# Editing a nanobody against gluconokinase

The nanobody in this story covered a mixed patch on a gluconokinase from Cyanophyceae: the side of a helix, a neighbouring strand, a short helical stretch carrying a phenylalanine, and the loops around them. Hydrophobic side chains shared this surface with histidines and charged residues.

Target sequence: MIIIVLGVAGSGKSTIAKALADANHCQYIDADDFHSDANKAKISEGKPLTDEDRRPWLETLHALIRHWLDTNQTTVLACSALKYRYRLALSDNDPAVKFVYLKGSYALIAKRLRERQAHFAKVDLLKSQFETLEEPTPDEAIQIDIDIETDVDSIVRDINAAI

Starting nanobody: EVQLLESGGGEVQPGGSLRLSCAASGFTFSSYIMSWYRQAPGKQREWVSTITPDGVTAYAESVKGRFTISRDNAKNTLYLQMSSLRAEDTAVYYCAKIEYLGDGGYYSTHTYWGQGTLVTVKP

Backbone model:
């Protein structure tokens, strides 16, 4: 099984994905680790990635997801996956690939980023990510409203009950 | 025939370093995603690190900052430089070739494994 935790920058993808992987005794992967150096530079500068920038990244992740499924490596992947097309490219409609959506308001997430003294580029990236976001439906993803639920252990329990 | 032969394992003290090699033959080495896995006694095989044809690298959380994956396409060799070794790093380490077949909207994977090389970090 592959569990993809998605949301905009600052939504808590990495925190929730790590905690979920720990609770399930499985591996945690940060999808951004598989970006090219050029893409990582754009991200660090707060510049949005194009669909062409994402294509090799999505292809690499899809190959690894298929590989981890074929080798029975249960994996929790933190990945923004903001468009339906990106989610389809990762999942290939395989029911063994589960999506978890960390839904949060712009106001909440922007406040979190400022309070953590986050790098300026991350705040600029947030605006572009909300503009890009095609929210997954409840049929496509487990919905976690981070405006309401902020406790990591409670979120992990809700995810595990729903997968 | 795809062949992967790991070497460079051995015994090391905590905090020590080792460099693993994987000699590859029977395929165009430079075109494939290569990975390191490890298996401790009584545990499932776990992912350690991956390197893409384009040189993009990623690591398991347990080894980030201590291990470095690299490839030498001219020598058809995959490497894992391990430093700051700990007792929990004791395992058989496996080289893996990930064959990803994306052709006209159909995708499949197959994994080829080496025989492994034993790394023992003394208590």
């Amino acid at each position: 099984m592959i569990i993809i935790v998605l949301g905009v920058a600052g939504s808590g993808k990495s925190t929730i994905a790590k905690a979920l992987a720990d609770a399930n005794h499985c591996q945690y992967i940060d999808a951004d680790d598989f970006h090219s150096d050029a893409n990582k530079a754009k991200i660090s500068e707060g510049k949005p990635l194009t669909d062409e920038d994402r294509r090799p990244w999505l292809e690499t992740l899809h190959a690894l997801i298929r590989h981890w499924l074929d080798t029975n490596q249960t994996t929790v992947l933190a990945c923004s996956a903001l468009k339906y097309r990106y989610r389809l490219a990762l999942s290939d409609n395989d029911p063994a690939v589960k999506f978890v959506y960390l839904k949060g308001s712009y106001a909440l997430i922007a406040k979190r980023l400022r309070e953590r003294q986050a790098h300026f580029a991350k705040v600029d990236l947030l605006k572009s990510q909300f503009e890009t976001l095609e929210e997954p439906t409840p049929d496509e993803a487990i919905q976690i409203d981070i405006d309401i639920e902020t406790d990591v252990d409670s979120i992990v329990r809700d995810i595990n009950a729903a997968i | 025939e795809v062949q992967l032969l790991e070497s460079g394992g051995g015994e090391v003290q905590p905090g020590g370093s080792l460099r693993l090699s994987c000699a590859a033959s029977g395929f165009t080495f430079s075109s494939y995603i290569m990975s390191w896995y490890r298996q401790a006694p009584g545990k499932q095989r776990e992912w350690v690190s991956t390197i893409t044809p384009d040189g993009v690298t990623a690591y398991a959380e347990s080894v980030k900052g201590r291990f470095t994956i690299s490839r030498d396409n001219a020598k058809n060799t995959l490497y894992l430089q391990m430093s700051s070794l700990r007792a929990e790093d004791t395992a058989v380490y496996y080289c893996a070739k990930i064959e990803y077949l994306g052709d006209g909207g159909y995708y499949s994977t197959h994994t080829y494994w080496g025989q492994g090389t034993l790394v023992t970090v003394k208590p």

At the start, the nanobody's third binding loop, CDR3, lay along the target's helix from His62 to Asp70. CDR2 met the target's Phe34, and framework residues completed the interface.

All structures and outcomes here were computed, and none was tested in the lab. Each design was made by editing the best nanobody so far, called the template, and was compared with it.

## 1. A58F

A58F, in CDR2, came out far behind in the prediction. The alanine's methyl group had rested against the target's Phe34, and with phenylalanine in its place no reliable binding arrangement emerged. Aromatic rings often pair well, but there was probably no room for another here.

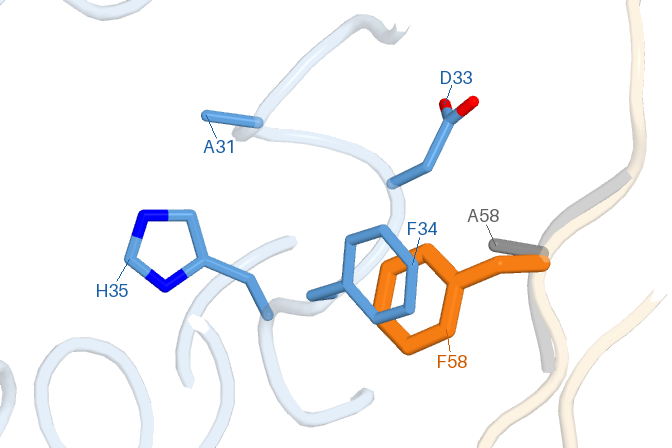
A58F overlaid on the template's pose, with the old side chain in gray, the new one in orange, and target residues including Asp33 and Phe34 in blue. These views use one predicted model apiece and draw its polar contacts as dashes; the text follows the consensus of the predictions, so the two can differ.

## 2. A58R+T109E

With A58R+T109E, the design fell far behind and could not be placed confidently on the target. In CDR3, Thr109 had hydrogen-bonded to the target's Asp70, which a glutamate might repel. Arginine may also have crowded the target's Phe34, so either edit could have been responsible.

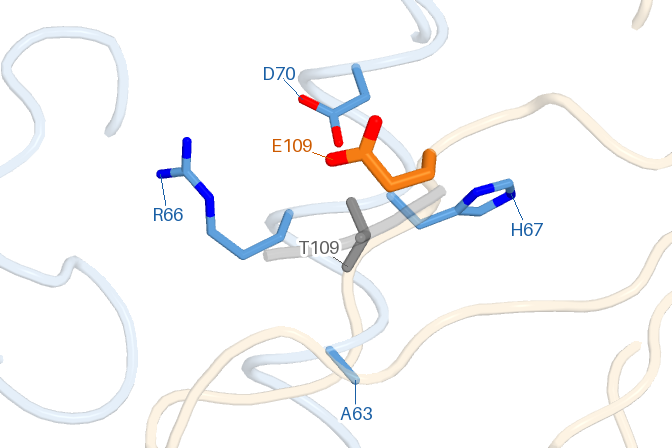
T109E overlaid on the template's pose, near the target's Ala63, Arg66, His67 and Asp70.

## 3. Y100D

The prediction put Y100D, in CDR3, far behind. Tyr100 had lain against the target's His62 and Ala63, hydrogen-bonding to the histidine. Aspartate left the complex uncertain, perhaps because a short, charged side chain covered this part of the helix poorly.

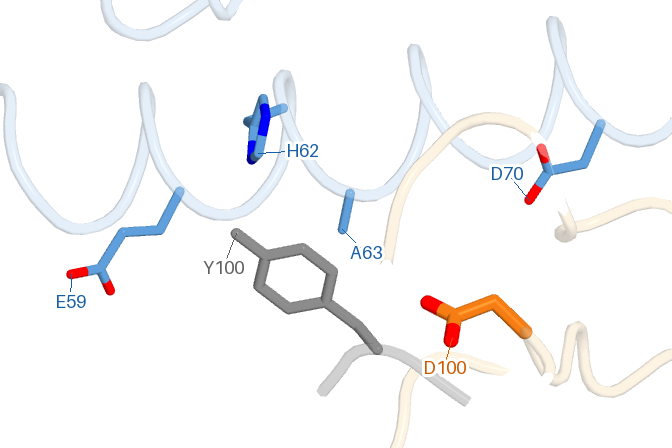
Y100D superimposed on the template's pose, beside the target's Glu59, His62 and Ala63.

## 4. T50D

T50D, in CDR2, also finished a long way behind. Thr50 had touched the target's Phe34, and the edited nanobody found no convincing position. Burying a carboxylate beside a hydrophobic ring means stripping away its water, a likely cost here.

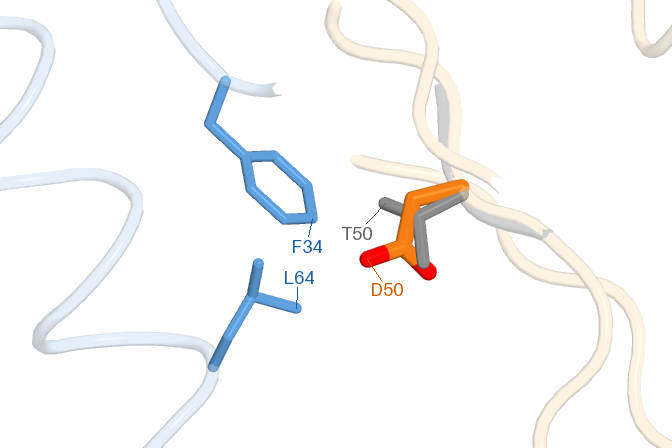
T50D overlaid on the template's pose, with the target's Phe34 and Leu64.

## 5. Y100L+Y107Q

The CDR3 pair Y100L+Y107Q came out ahead and became the template. Leu100 kept the contact with the target's Ala63 but let go of His62. Gln107 hydrogen-bonded to that histidine, which Tyr107 had only leaned on, and added a backbone hydrogen bond with the target's Arg66.

Elsewhere, the nanobody's Tyr37 gained a hydrogen bond to the target's Trp68, while Thr109 lost touch with the target's Ala63. Leucine plausibly suited the nonpolar spot and glutamine the polar one, but this design could not separate their effects.

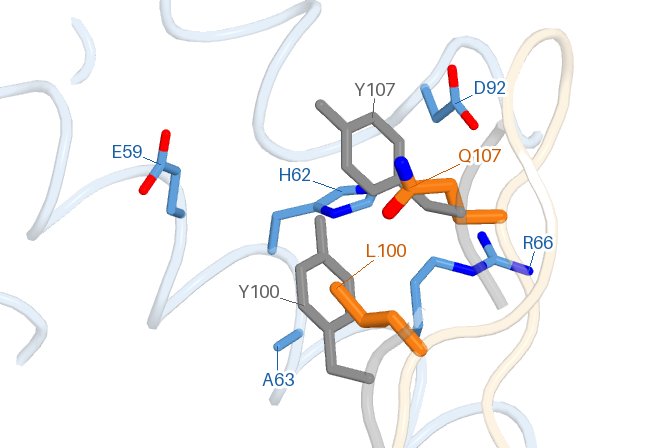
Y100L+Y107Q with the target's His62, Ala63, Arg66 and Asp92.

## 6. H110K

H110K moved ahead in the prediction and was carried forward. Neither histidine nor lysine at this CDR3 position made lasting contact with the target, so the contacts did not explain the gain.

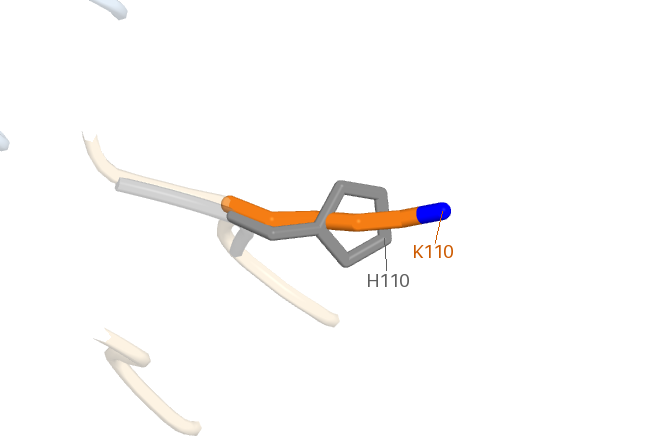
H110K, with no target residue near enough to be drawn.

## 7. A58V+S108D

A58V+S108D landed far behind. Val58 reached the target's Asp33 as well as Phe34, while the framework's Trp47 lost its contact with that ring and gained a backbone hydrogen bond with the target's Gln73. In CDR3, position 108 went from grazing the target's Asp70 to grazing Arg66. Even valine may have been too bulky at 58, though the added charge could also have mattered.

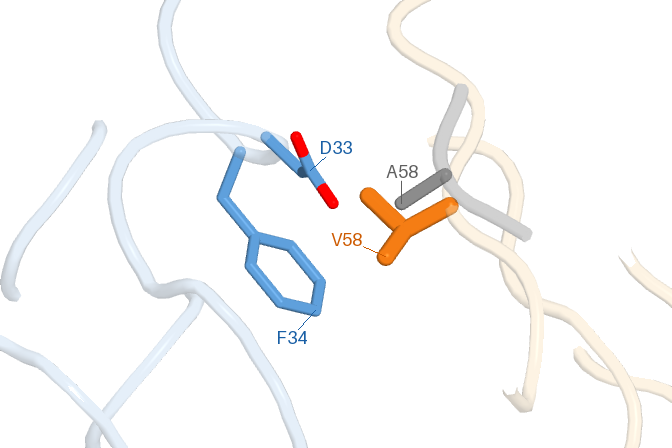
A58V beside the target's Asp33 and Phe34.

## 8. I98S

I98S, in CDR3, trailed the template by a wide margin. Ile98 had pressed against the target's His67, whereas serine gave no dependable model of the complex. A small polar group probably supplied too little hydrophobic surface.

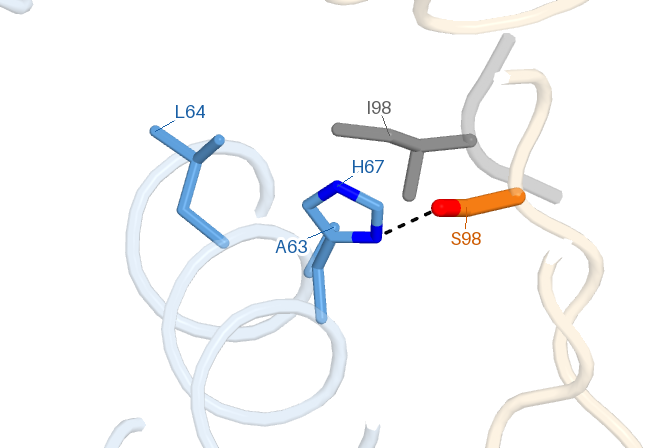
I98S near the target's Ala63, Leu64 and His67.

## 9. A58W

The A58W design ended far behind. Swapping the methyl group beside the target's Phe34 for the largest side chain left the nanobody's placement unresolved. As with phenylalanine, crowding was the simplest explanation.

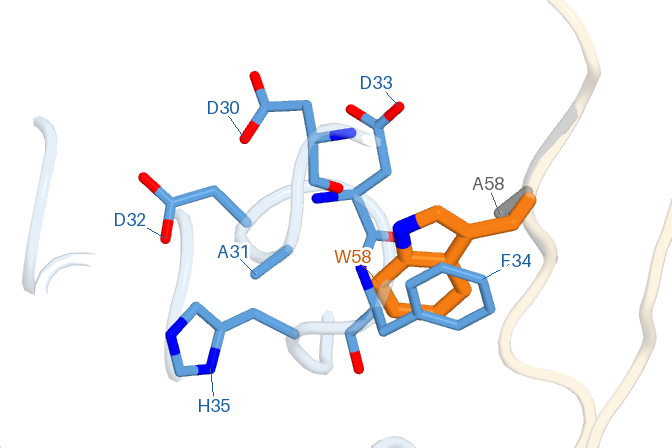
A58W superimposed on the template's pose, alongside target residues Asp30 to His35.

## 10. I98F

I98F came out far ahead in the prediction and became the template. Where isoleucine had reached only the target's His67, phenylalanine also met Ala63 and Leu64. The broad ring seemed to fill a largely nonpolar space along the helix.

The framework adjusted too. Its Tyr37 settled against the target's Thr71 and hydrogen-bonded to it, while its Trp47 gained contact with the target's Gln27 and lost Phe34.

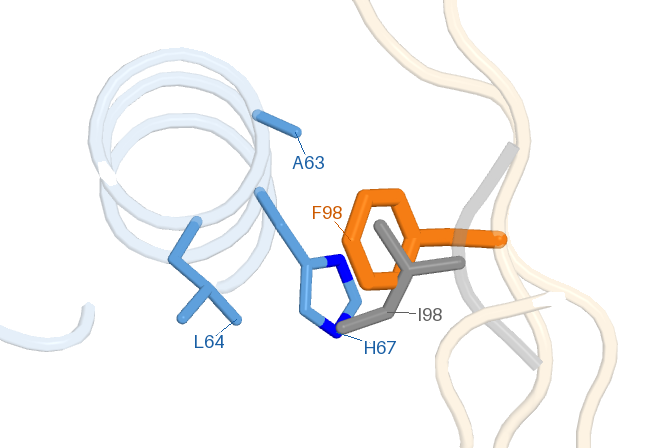
I98F with the target's Ala63, Leu64 and His67.

## 11. T109R+T111P

Together, T109R+T111P put the design far behind. These CDR3 threonines had hydrogen-bonded to the target's Asp70 and His67, respectively. Arg109 only brushed the aspartate despite its opposite charge. Pro111 touched the target's His67 and Thr71 but had no hydroxyl to offer, and the nanobody's Tyr37 lost its bond to that threonine. The missing hydrogen bonds probably mattered, though neither edit was tried alone.

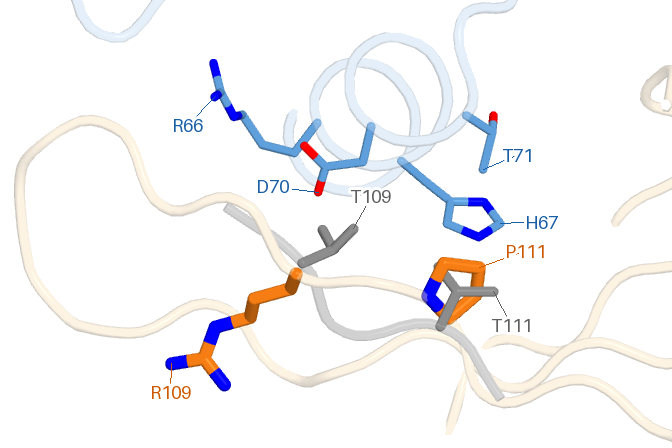
T109R+T111P beside the target's Arg66, His67, Asp70 and Thr71.

## 12. F98Y+G105D

F98Y+G105D dropped far behind, with no trustworthy arrangement of the complex. Tyrosine added a hydroxyl to the ring that had nestled by the target's Leu64, possibly burying a polar group. Farther along CDR3, Gly105 had skimmed the target's Asp92, so an aspartate there risked charge repulsion. Either could account for the result.

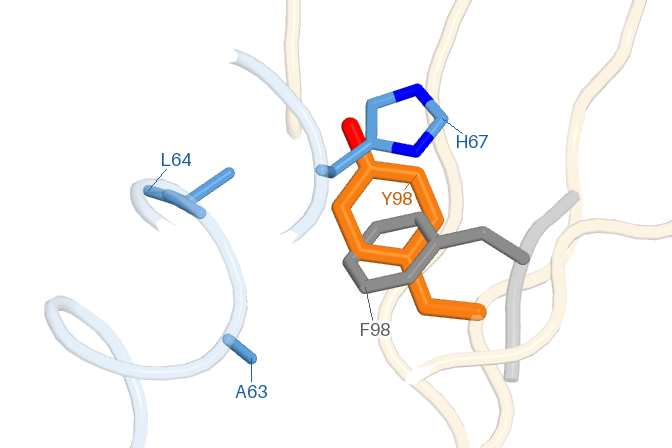
F98Y near the target's Ala63, Leu64 and His67.

## 13. L100R+Y106S

The prediction placed L100R+Y106S far behind. Leu100 had sat against the target's Ala63 and Arg66, and CDR3's Tyr106 against the target's Asp94. Their replacements made only glancing contacts, and Gln107 lost its hydrogen bonds with the target's His62 and Asp92. Repulsion between arginines or the missing aromatic ring may have loosened the loop.

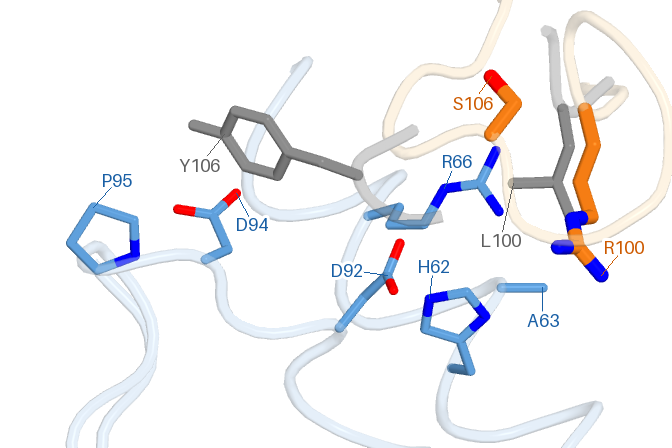
L100R+Y106S with the target's His62, Ala63, Arg66, Asp92 and Asp94.

## 14. F98I+L100Y

F98I+L100Y restored two starting residues and came out far behind. Ile98 touched only the target's His67, giving up Ala63 and Leu64, while Tyr100 kept the target's Ala63 but not Arg66. The nanobody's Tyr37 also left the target's Thr71. Much of the packing gained in design 10 was undone, although the tyrosine could have added to the loss.

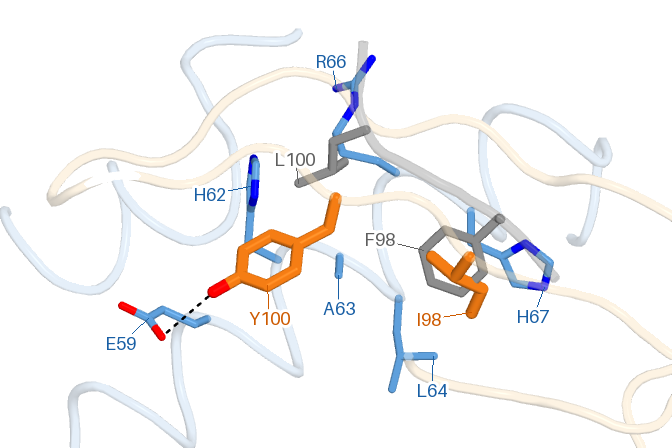
F98I+L100Y along the target's His62, Ala63, Leu64, Arg66 and His67.

## 15. F98T+Y106H

F98T+Y106H finished a long way behind. Thr98 retained only the target's His67, and His106 had no stable partner where tyrosine had met the target's Asp94. Leu100 also slipped off the target's Ala63. Thinner coverage of the helix was a plausible cause, but could not be separated from the change at 106.

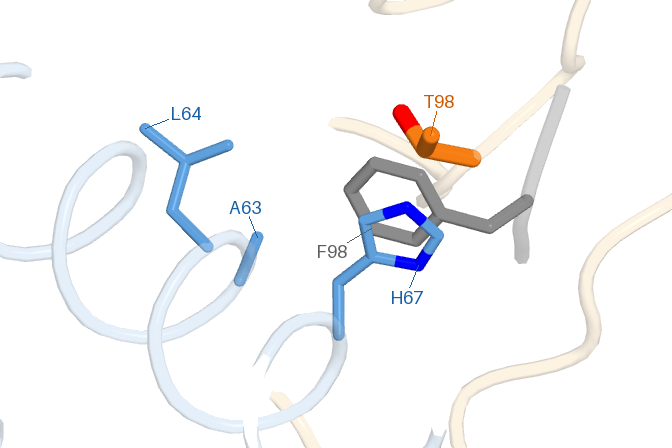
F98T beside the target's Ala63, Leu64 and His67.

## 16. L100G

L100G left the design far behind in the prediction. Glycine made none of leucine's contacts with the target's Ala63 and Arg66, and the framework lost contacts with the target's Trp68 and Thr71. Removing the side chain probably left a gap, and may have made CDR3 floppier.

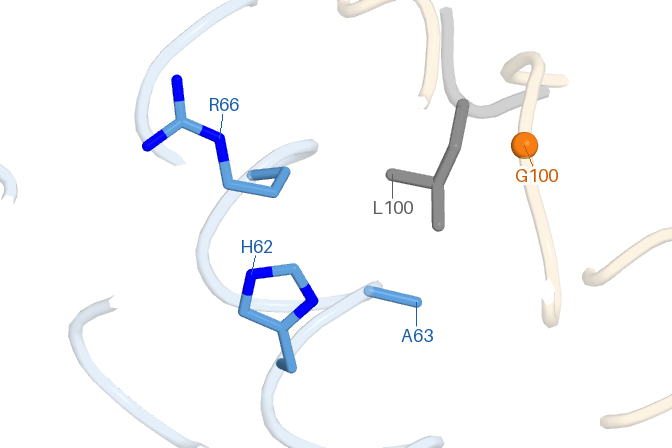
L100G near the target's His62, Ala63 and Arg66.

## 17. L100Y

On its own, L100Y came out far behind. Tyrosine kept leucine's partners, the target's Ala63 and Arg66, and even hydrogen-bonded to the alanine's backbone. However, the nanobody's Phe98 lost the target's Leu64, and Gln107 lost its bonds with the target's His62 and Arg66. The larger residue appeared to gain a bond at its neighbours' expense.

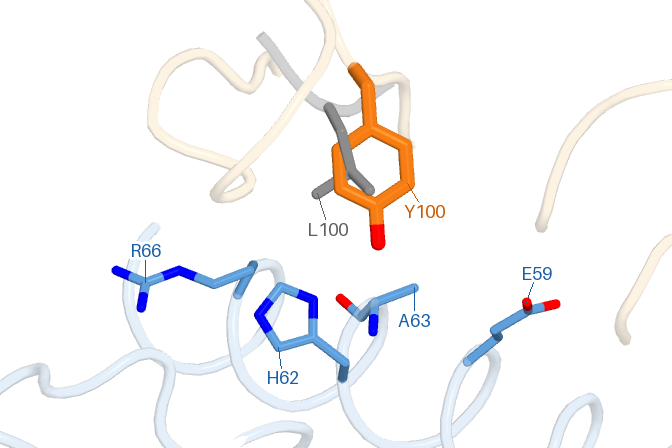
L100Y with the target's Glu59, His62, Ala63 and Arg66.

## 18. G102R+Q107Y

G102R+Q107Y came out about level, and the template stayed unchanged. CDR3 position 102 had no persistent target contact before or after. Tyr107 gave up the hydrogen bond to the target's His62 but lay against His62 and Arg66, keeping the backbone bonds with Arg66 and Asp92. Ring packing may have made up for the lost bond.

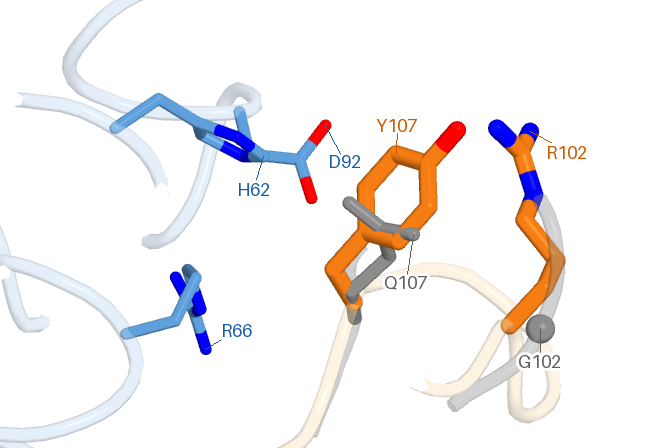
G102R+Q107Y with the target's His62, Arg66 and Asp92.

## What this target wants from a binder

The best nanobody was design 10, which carried I98F+Y100L+Y107Q+H110K and came out far ahead of the start in the prediction.

Final sequence: EVQLLESGGGEVQPGGSLRLSCAASGFTFSSYIMSWYRQAPGKQREWVSTITPDGVTAYAESVKGRFTISRDNAKNTLYLQMSSLRAEDTAVYYCAKFELLGDGGYQSTKTYWGQGTLVTVKP

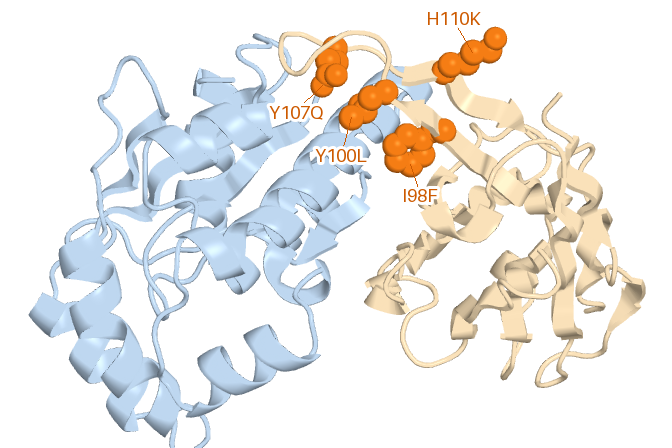
The final complex, with the target in pale blue, the nanobody in pale orange, and side chains that differ from the start as orange spheres.

The predictions favored well-fitted hydrophobic side chains against the target's helix. Phenylalanine at nanobody position 98 covered the target's Ala63, Leu64 and His67, and leucine at 100 met its Ala63 and Arg66. Designs with smaller or more polar residues at 98 fell behind, as did those putting glycine, tyrosine or a charge at 100.

Around this core, the favored design kept short hydrogen-bonding side chains, with Thr109 and Thr111 facing the target's Asp70 and His67. It also kept Tyr106 against the target's Asp94, although these positions were only edited alongside others. Position 107 appeared to accept glutamine or tyrosine, and lysine was favored at 110 for no evident reason.

Near the target's Phe34, the predictions favored a small alanine at nanobody position 58 and threonine over aspartate at 50. The unedited framework also carried part of the modelled interface, through Tyr37, Arg45, Trp47 and a salt bridge from Lys64 to the target's Asp33. Overall, the predictions argued against bulk at 58, charges against nonpolar surface, and edits that gained a contact while disturbing those around it.